Nanobody design against an MmcQ/YjbR family DNA-binding protein

The target, an MmcQ/YjbR family protein from Phyllobacteriaceae: MMTEEDFRALALSMPQTVEDSHFDVADFRVGGHIFATFRTQDGRAVVKLSPEEQILFREQAEALFTPVPGSWGEKGWTMIALEKIEPDLLRQAMHLAWRSVAPRALL

The starting binder, a nanobody of 117 residues: QVQLQESGGGLVQPGGSLRLSCAASGFTLSEDTLRWYRQAPGEEREFVAFISWDGSRTNYADSVKGRFTISRDNGKNTLYLQMNSLKPEDTAVYFCVAVDLLGEASWGQGTQVTVSS

The two are predicted to dock like this:
Amino acid sequence: MMTEEDFRALALSMPQTVEDSHFDVADFRVGGHIFATFRTQDGRAVVKLSPEEQILFREQAEALFTPVPGSWGEKGWTMIALEKIEPDLLRQAMHLAWRSVAPRALL
Amino acid sequence: QVQLQESGGGLVQPGGSLRLSCAASGFTLSEDTLRWYRQAPGEEREFVAFISWDGSRTNYADSVKGRFTISRDNGKNTLYLQMNSLKPEDTAVYFCVAVDLLGEASWGQGTQVTVSS
Repeated sequence: MMTEEDFRALALSMPQTVEDSHFDVADFRVGGHIFATFRTQDGRAVVKLSPEEQILFREQAEALFTPVPGSWGEKGWTMIALEKIEPDLLRQAMHLAWRSVAPRALL
Repeated sequence: QVQLQESGGGLVQPGGSLRLSCAASGFTLSEDTLRWYRQAPGEEREFVAFISWDGSRTNYADSVKGRFTISRDNGKNTLYLQMNSLKPEDTAVYFCVAVDLLGEASWGQGTQVTVSS
């Protein structure tokens, strides 16, 4: 079982990641682009996967990865079941999300 | 672009009730969390109530707990605030706010609630 603090720490462990927030939504950015969010009032953890990556992770563990409803989910934004996910799997998803928006110089 | 329009405000006596509505047009609210804020003259906007995108979680400012109830009807693309046991200190312009996945907010125009004898 991973917590909000675990999710936050993992996101911030990605190179040159900074945290910002608006209302109750924490966002995690590299190069000014958001790759993960956490909404504290409902505990919603989200990472930015590609649509293809979203499909692949769901094939491995459908119960852990749920597309955000509507157009966000169609673009690959994916809710994470923190209470069920193992740290290594979350790290894989988080790293892919970070890579999807990271400046080329960091890759 | 989401446009939000509040309605249901008005003048009511202390102890009375009002039900505010907030309707969205041009976009669906089902992906957003929704909130009510209020602003009295000369004061900063203050949080009133929150409801999660699926309605499973709600939260209230201490000053309104037990008196106000937030709800949503995603089928009608509408947010509500039931206000009971109104007090003069509840007098304010009430705003609905929709907040998307990234924390970006869309604000309504506001509806005046006045609690006065």

The site on the target combines nonpolar side chains, including Phe23, Ile34, Val46, Val68, Pro69, Trp72 and Trp77, with the polar Asp24, Arg39, Gln41, Asp42 and Arg44. Of the nanobody's three binding loops, CDR3 starts against Phe23 and the two tryptophans, while CDR1 and CDR2 meet the polar residues. Numbering is sequential along each chain and follows no antibody scheme.

All structures and binding outcomes here are computer predictions, and none is measured. Each mutant is made from and compared with the current lead, the best design so far, which at first is the starting nanobody.

Problem: How should Glu31Ala rank against the current lead in binding the target?

Solution: Above it in predicted binding, so Ala31 is carried forward. In CDR1, Glu31 rests on target Pro69 and hydrogen-bonds to the Gly70 backbone, whereas alanine only grazes that area. Elsewhere, the backbone of binder Asp100 gains a hydrogen bond to target Arg39, while binder Val97 eases off target Phe23. A small, uncharged side chain may let the loops settle more favorably.

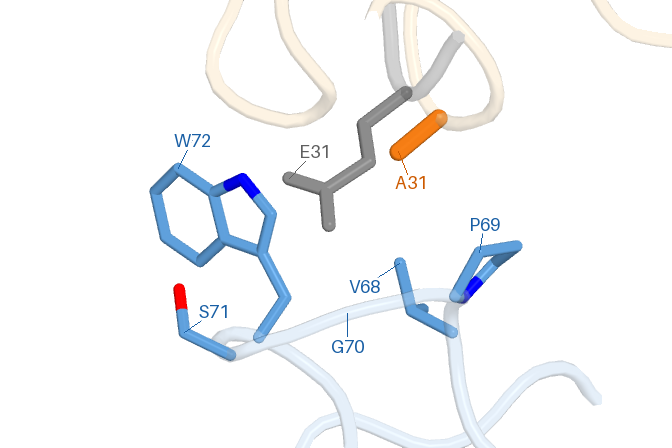
Glu31Ala beside target Pro69, Gly70 and Trp72, with the old side chain gray, the new one orange and the target residues blue. These views use one predicted model apiece and draw its polar contacts as dashes; a bond that most other predictions lack is treated as absent in the text.

Problem: Ser56Gln + Val99Ile + Leu101Tyr binds about as well as the current lead. True or false?

Solution: False; predicted binding is far worse, and the mutant has no reliable placement. Binder Ser56 has no steady contact to lose, but in CDR3, Val99 lies against target Phe23 and Leu101 against target Val46, Trp72 and Trp77. Enlarging these two may crowd the interface, though neither is tested alone.

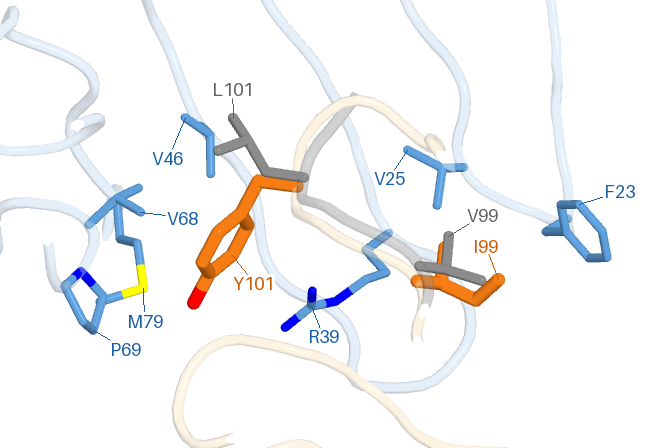
Leu101Tyr and Val99Ile with target Phe23, Val46 and Val68.

Problem: Does Thr33Trp + Gly103Thr improve binding?

Solution: No, it makes modelled binding far worse. In the current lead, Thr33 of CDR1 leans on target Arg39, and Gly103 of CDR3 skims target His22, Phe23 and Val25. Both changes add bulk close to the target, but without a trustworthy complex, crowding is only an inference.

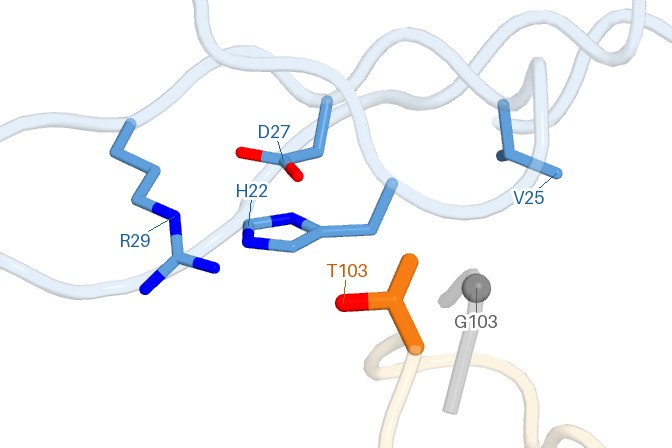
Gly103Thr near target His22 and Val25.

Problem: Does Phe50Asn + Arg57Trp + Leu101Met do anything to binding at all?

Solution: Not really; it is predicted to be neutral and is not kept. In CDR2, Asn50 replaces packing against target Gln41 with a hydrogen bond, and Trp57 lies on target Gln41 and Asp42, now hydrogen-bonding to the latter. Flexible Met101 keeps leucine's nonpolar partners and adds target Val68, but loses a backbone hydrogen bond to target Thr37. Binder Asp32 gains salt bridges to target Arg39 and Arg44, while binder Thr33 and Trp53 lose packing. Gains and losses seem to cancel.

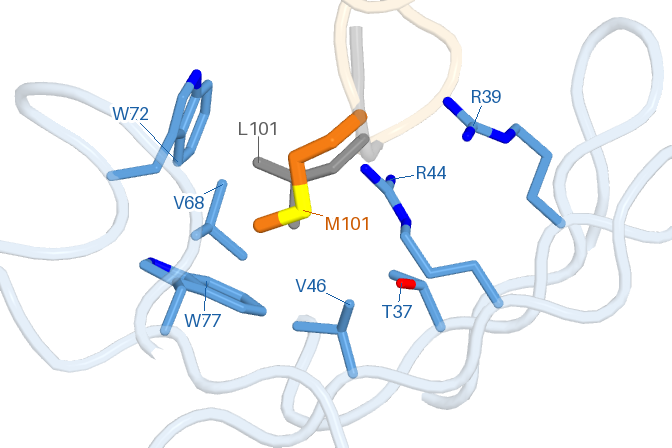
Leu101Met among target Val46, Val68, Trp72 and Trp77.

Problem: Is Ser30Arg + Ser52Asp + Gly103His likely to harm binding?

Solution: Yes, the predicted harm is large, and no dependable complex emerges. Binder Ser30 only brushes target Pro69, while binder Ser52 sits against target Asp42, where a new negative charge could be repelled. Histidine also puts a ring where binder Gly103 has no side chain. Any of the three could contribute.

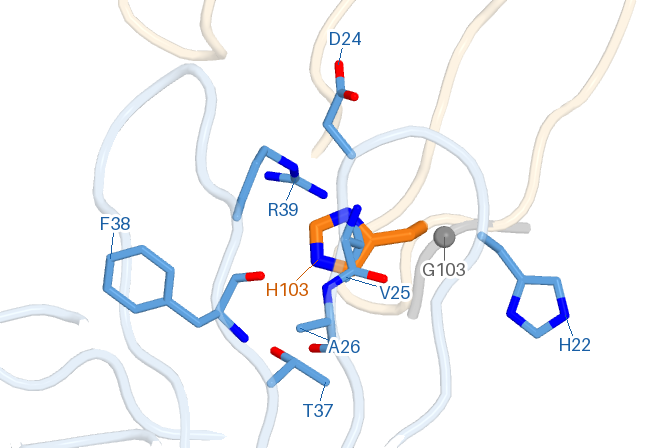
Gly103His, overlaid on the earlier design's pose, with target His22, Asp24 and Val25.

Problem: Where does Ser56Gly + Leu101Asn + Leu102Phe rank against the current lead?

Solution: Far below it in computed binding, with no clear docking position. Both binder leucines nestle against target Trp72 and Trp77, and Leu102 also meets target Ile34. Asparagine brings a polar amide to this oily patch and phenylalanine a broad, rigid ring, so either may spoil the fit.

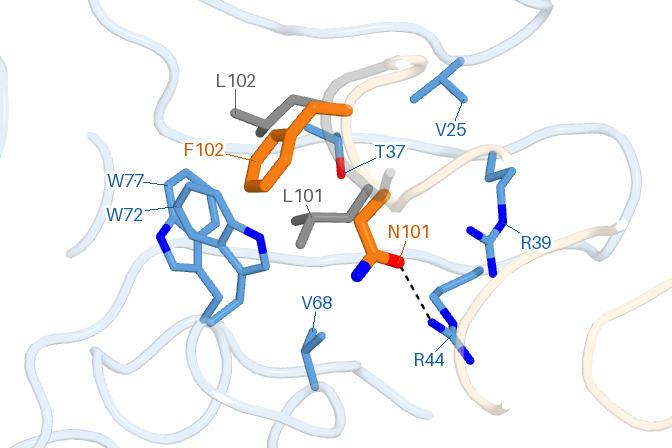
Leu101Asn and Leu102Phe with target Val68, Trp72 and Trp77.

Problem: True or false: Asp54Tyr + Val97Trp and the current lead bind about equally.

Solution: False; the mutant is expected to bind far worse. Binder Asp54, in CDR2, has no stable partner, and Val97, in CDR3, just reaches target Phe23. The new rings cannot be placed with confidence, and these sparse contacts do not explain the loss.

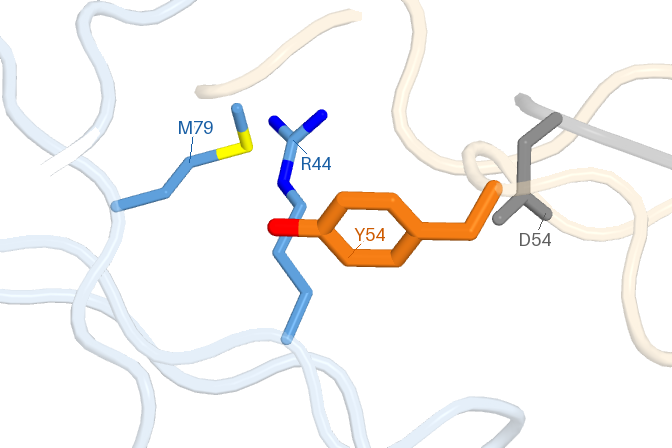
Asp54Tyr near target Arg44 and Met79.

Problem: Does Thr33Asp improve binding to the target?

Solution: No, the prediction is roughly neutral, and Thr33 stays. Aspartate keeps threonine's packing against target Arg39 and adds a salt bridge to it. However, it also lies near target Asp24 and Asp42, whose repulsion plausibly offsets the attraction.

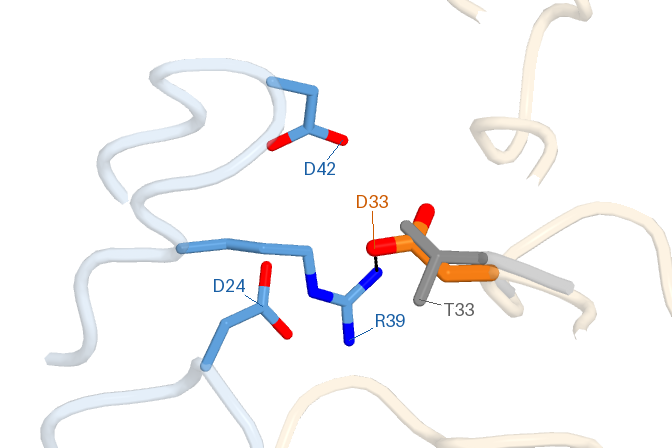
Thr33Asp with target Asp24, Arg39 and Asp42.

Problem: Does Ser30Gly + Gly103Pro have any effect on binding?

Solution: Yes, it greatly weakens predicted binding, leaving the complex uncertain. Binder Ser30 lightly touches target Pro69, and binder Gly103 passes close to target His22, Phe23 and Val25. Proline restricts the backbone where glycine leaves it free, so CDR3 may lose a shape it needs, although the change at 30 cannot be cleared.

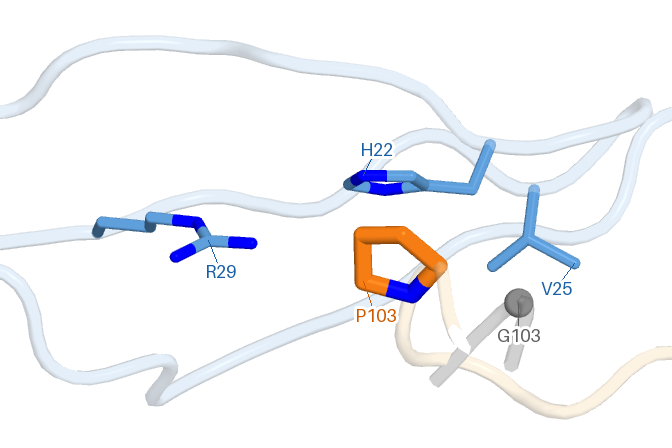
Gly103Pro, superimposed on the earlier design's pose, beside target His22, Val25 and Arg29.

Problem: Is Ser56Phe + Arg57Gln likely to be harmful?

Solution: No, it is modelled as neutral, and the current lead stands. Binder position 56 remains without a steady partner. Gln57 still rests on target Asp42 but lacks arginine's hydrogen bond to the target Gln41 backbone, and binder Asp100 loses its bond to target Arg39. This stretch of CDR2 appears tolerant.

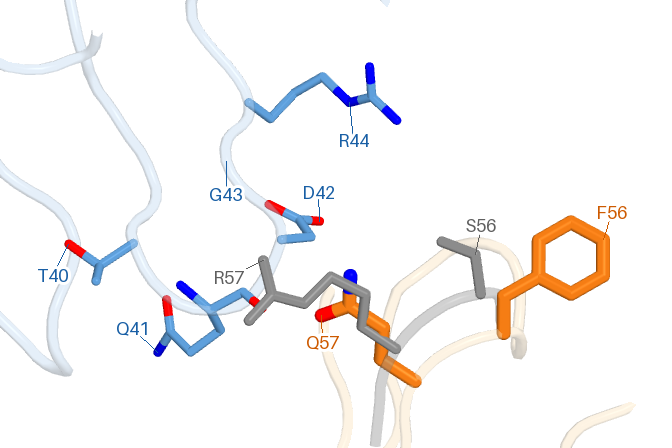
Arg57Gln and Ser56Phe near target Gln41 and Asp42.

Problem: How should Leu102Tyr be ranked against the current lead?

Solution: Far below it in predicted binding. This single change removes the leucine that fits against target Ile34, Trp72 and Trp77, and no convincing complex remains. A longer aromatic side chain with a polar tip probably suits this nonpolar spot poorly, which agrees with the earlier mutant carrying Phe102.

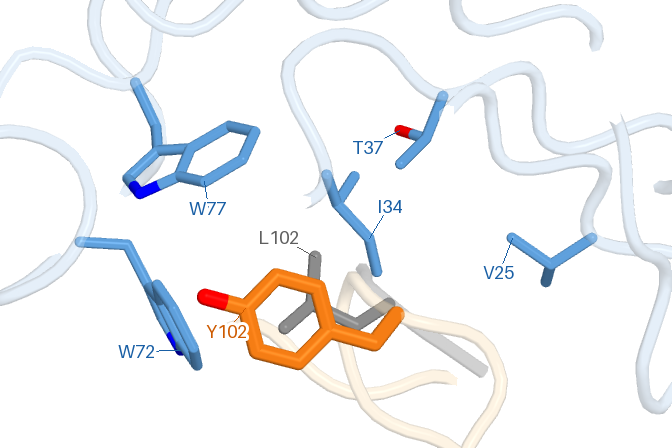
Leu102Tyr with target Ile34, Trp72 and Trp77.

Problem: Phe50Asn + Gly103Gln leaves binding about the same. True or false?

Solution: False; computed binding is far worse, with no settled placement. Binder Phe50 gives up its ring against target Gln41, but Asn50 has already appeared in a neutral mutant. Suspicion therefore falls on binder Gln103, which adds a long side chain near target His22 and Val25.

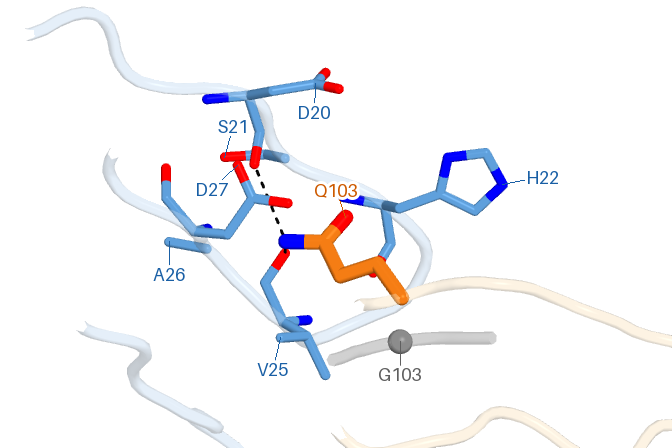
Gly103Gln beside target Ser21, His22 and Val25.

Problem: Does Arg35Gln make binding stronger?

Solution: No, predicted binding is about level, and Arg35 is retained. This CDR1 arginine lies on target Phe23 and forms a salt bridge with Asp24, whereas glutamine only grazes target Phe23 and Gln41. Binder Val97 regains packing against Phe23, which may compensate, or the salt bridge may be worth little.

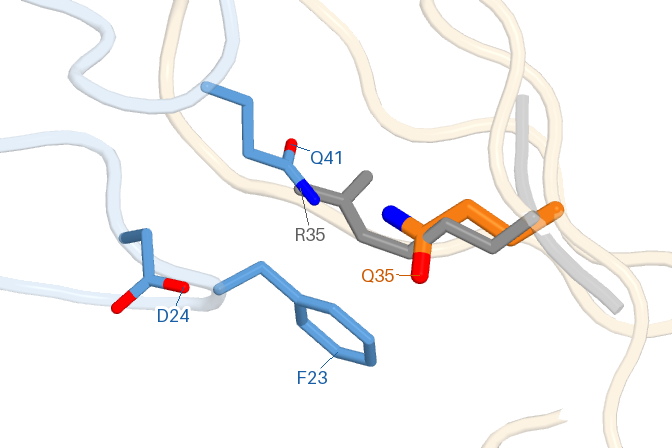
Arg35Gln with target Phe23, Asp24 and Gln41.

Problem: Does Gly103Lys do anything to binding?

Solution: Yes, it sharply weakens modelled binding, and the nanobody can no longer be placed reliably. Here binder position 103 changes alone, so glycine matters despite its faint contact with target His22, Phe23 and Val25. Lack of room or a need for glycine's backbone freedom would fit all the replacements tried so far.

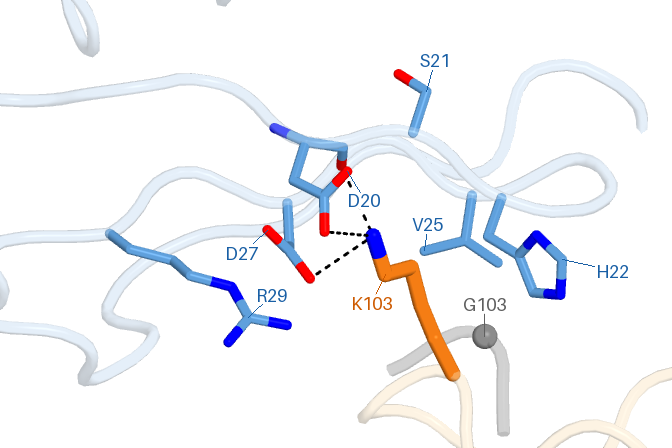
Gly103Lys near target His22, Val25 and Asp27.

Problem: Is Ser30Leu + Val99Tyr + Leu101Tyr likely to hurt binding?

Solution: Yes, a large loss is predicted, and the new contacts are uncertain. Binder Ser30 hardly engages the target, but the tyrosines replace compact side chains against target Phe23 and the Trp72 and Trp77 patch. Overfilling is plausible, as in the other Tyr101 mutant, though both also alter position 99.

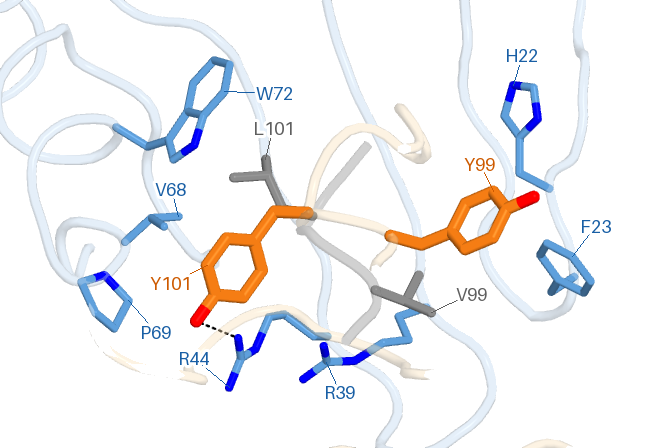
Leu101Tyr and Val99Tyr with target Phe23, Val68 and Trp72.

Problem: Where should Asn59Thr + Val99Thr rank against the current lead?

Solution: Above it in predicted binding, and both changes are carried forward. In CDR2, Asn59 has no steady contact, whereas Thr59 hydrogen-bonds to target Gln41. Binder Thr99, shaped much like valine, stays against target Phe23. Binder Arg35 also gains a hydrogen bond to target Gln41, and binder Phe50 and Val97 gain packing against target Asp42 and Phe23, respectively. Better polar pairing may help, but neither change is isolated.

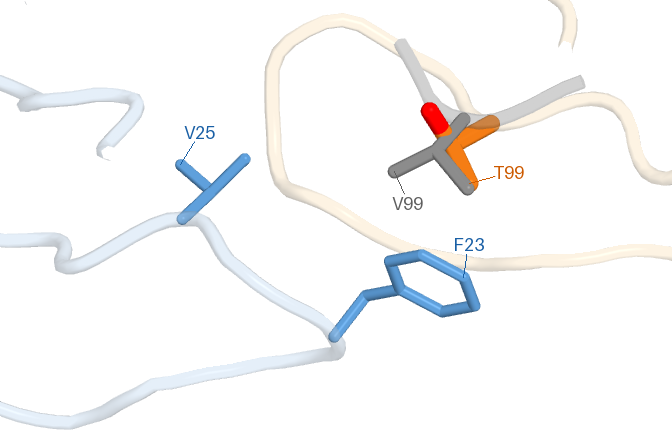
Val99Thr beside target Phe23 and Val25.

Problem: True or false: Ser30Tyr + Ala31Leu + Ala105Val binds about as well as the current lead.

Solution: False; expected binding is far worse, with no credible complex. In the current lead, the Ser30 backbone hydrogen-bonds to target Trp72, Ala31 brushes the same residue, and Ala105 of CDR3 rests on target Phe23. All three side chains grow, perhaps preventing a close approach.

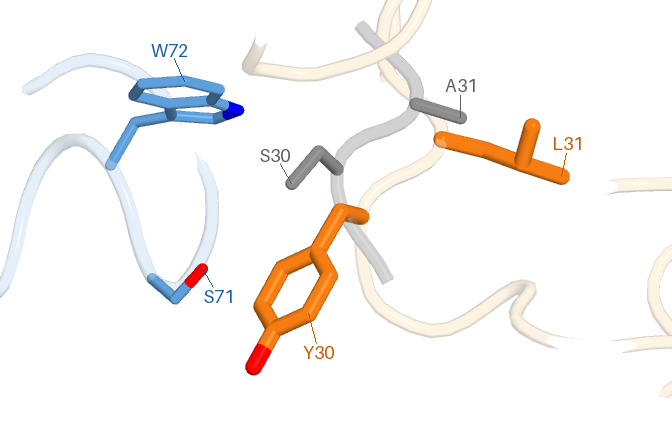
Ser30Tyr and Ala31Leu, overlaid on the earlier design's pose, with target Ser71 and Trp72.

Problem: Does Phe50Asp + Trp53Tyr + Leu101Ile improve binding?

Solution: Yes, predicted binding is far better, and this mutant becomes the current lead. In CDR2, Trp53 has by now lost steady contact, whereas Tyr53 lies against target Arg44, Pro69 and Met79. Binder Asp50 gives up phenylalanine's packing against target Arg39 and Asp42 but stays on Gln41 and hydrogen-bonds to it. Binder Ile101 keeps leucine's partners, target Val68, Trp72 and Trp77.

Binder Ala31 gains a backbone hydrogen bond to target Arg44 and packing against Pro69. Target Gln41 gains contact with binder Thr33 but loses its bonds to binder Arg35 and Thr59. A better-fitting ring at 53 is an attractive explanation, though the credit belongs to the set.

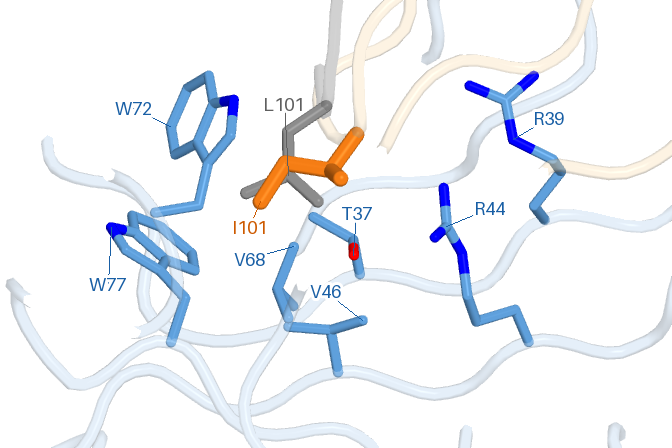
Leu101Ile among target Val68, Trp72 and Trp77.

Problem: Does Tyr53Thr + Ile101Leu affect binding at all?

Solution: Yes, it greatly weakens computed binding and is not kept. Binder Leu101 holds isoleucine's contacts and adds target Val46, but Thr53 loses target Arg44, Pro69 and Met79. Binder Ala31 and Thr33 lose packing too. Threonine is probably too short to replace the ring, although the change at 101 may contribute.

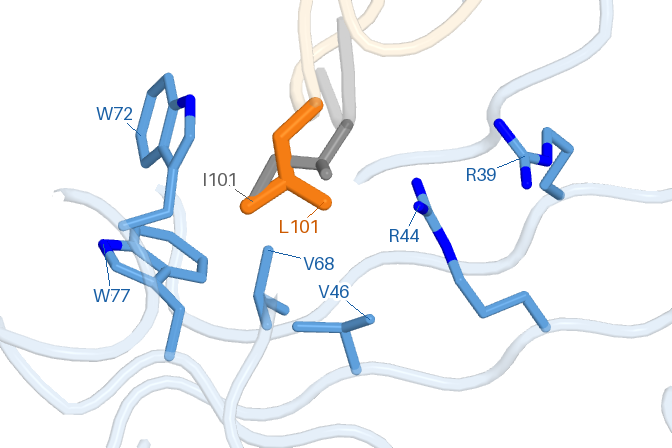
Ile101Leu with target Val46, Val68, Trp72 and Trp77.

The best design overall carries Glu31Ala + Phe50Asp + Trp53Tyr + Asn59Thr + Val99Thr + Leu101Ile. It is predicted to bind far better than the starting nanobody, with a confidently modelled interface.

Its sequence: QVQLQESGGGLVQPGGSLRLSCAASGFTLSADTLRWYRQAPGEEREFVADISYDGSRTTYADSVKGRFTISRDNGKNTLYLQMNSLKPEDTAVYFCVATDILGEASWGQGTQVTVSS

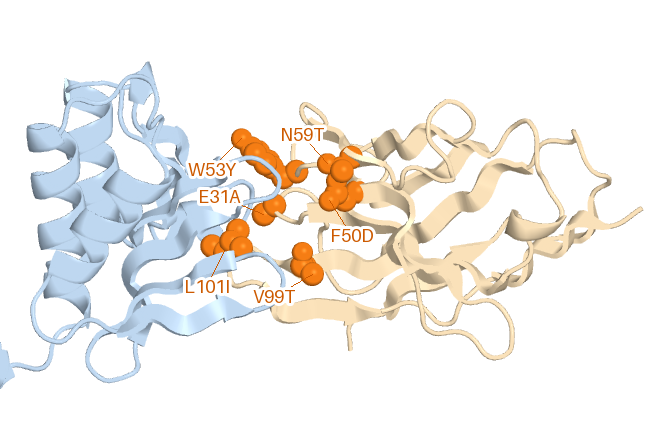
The whole final complex, with the target pale blue, the binder pale orange and the side chains that differ from the start as orange spheres.

Against this target, the predictions favor a compact, largely nonpolar CDR3. Aliphatic side chains at binder positions 101 and 102 cover target Trp72 and Trp77, followed by glycine at 103. Binder Thr99, Ala105 and framework Trp107 gather around target Phe23, with Thr99 also hydrogen-bonding to target Arg39.

In the other loops, the favored binder has a small residue at 31, tyrosine at 53 against target Arg44, Pro69 and Met79, and polar side chains at 33 and 50 for target Arg39 and Gln41. Several of these preferences rest on combined changes. Binder positions 35, 56 and 57 appear more forgiving.

The predictions argue most directly against replacing binder Gly103 or putting tyrosine at 102. Less certainly, they disfavor bulk at 99, tyrosine or asparagine at 101, and a short side chain at 53. An added salt bridge seems to offer little where the target also presents like charges nearby.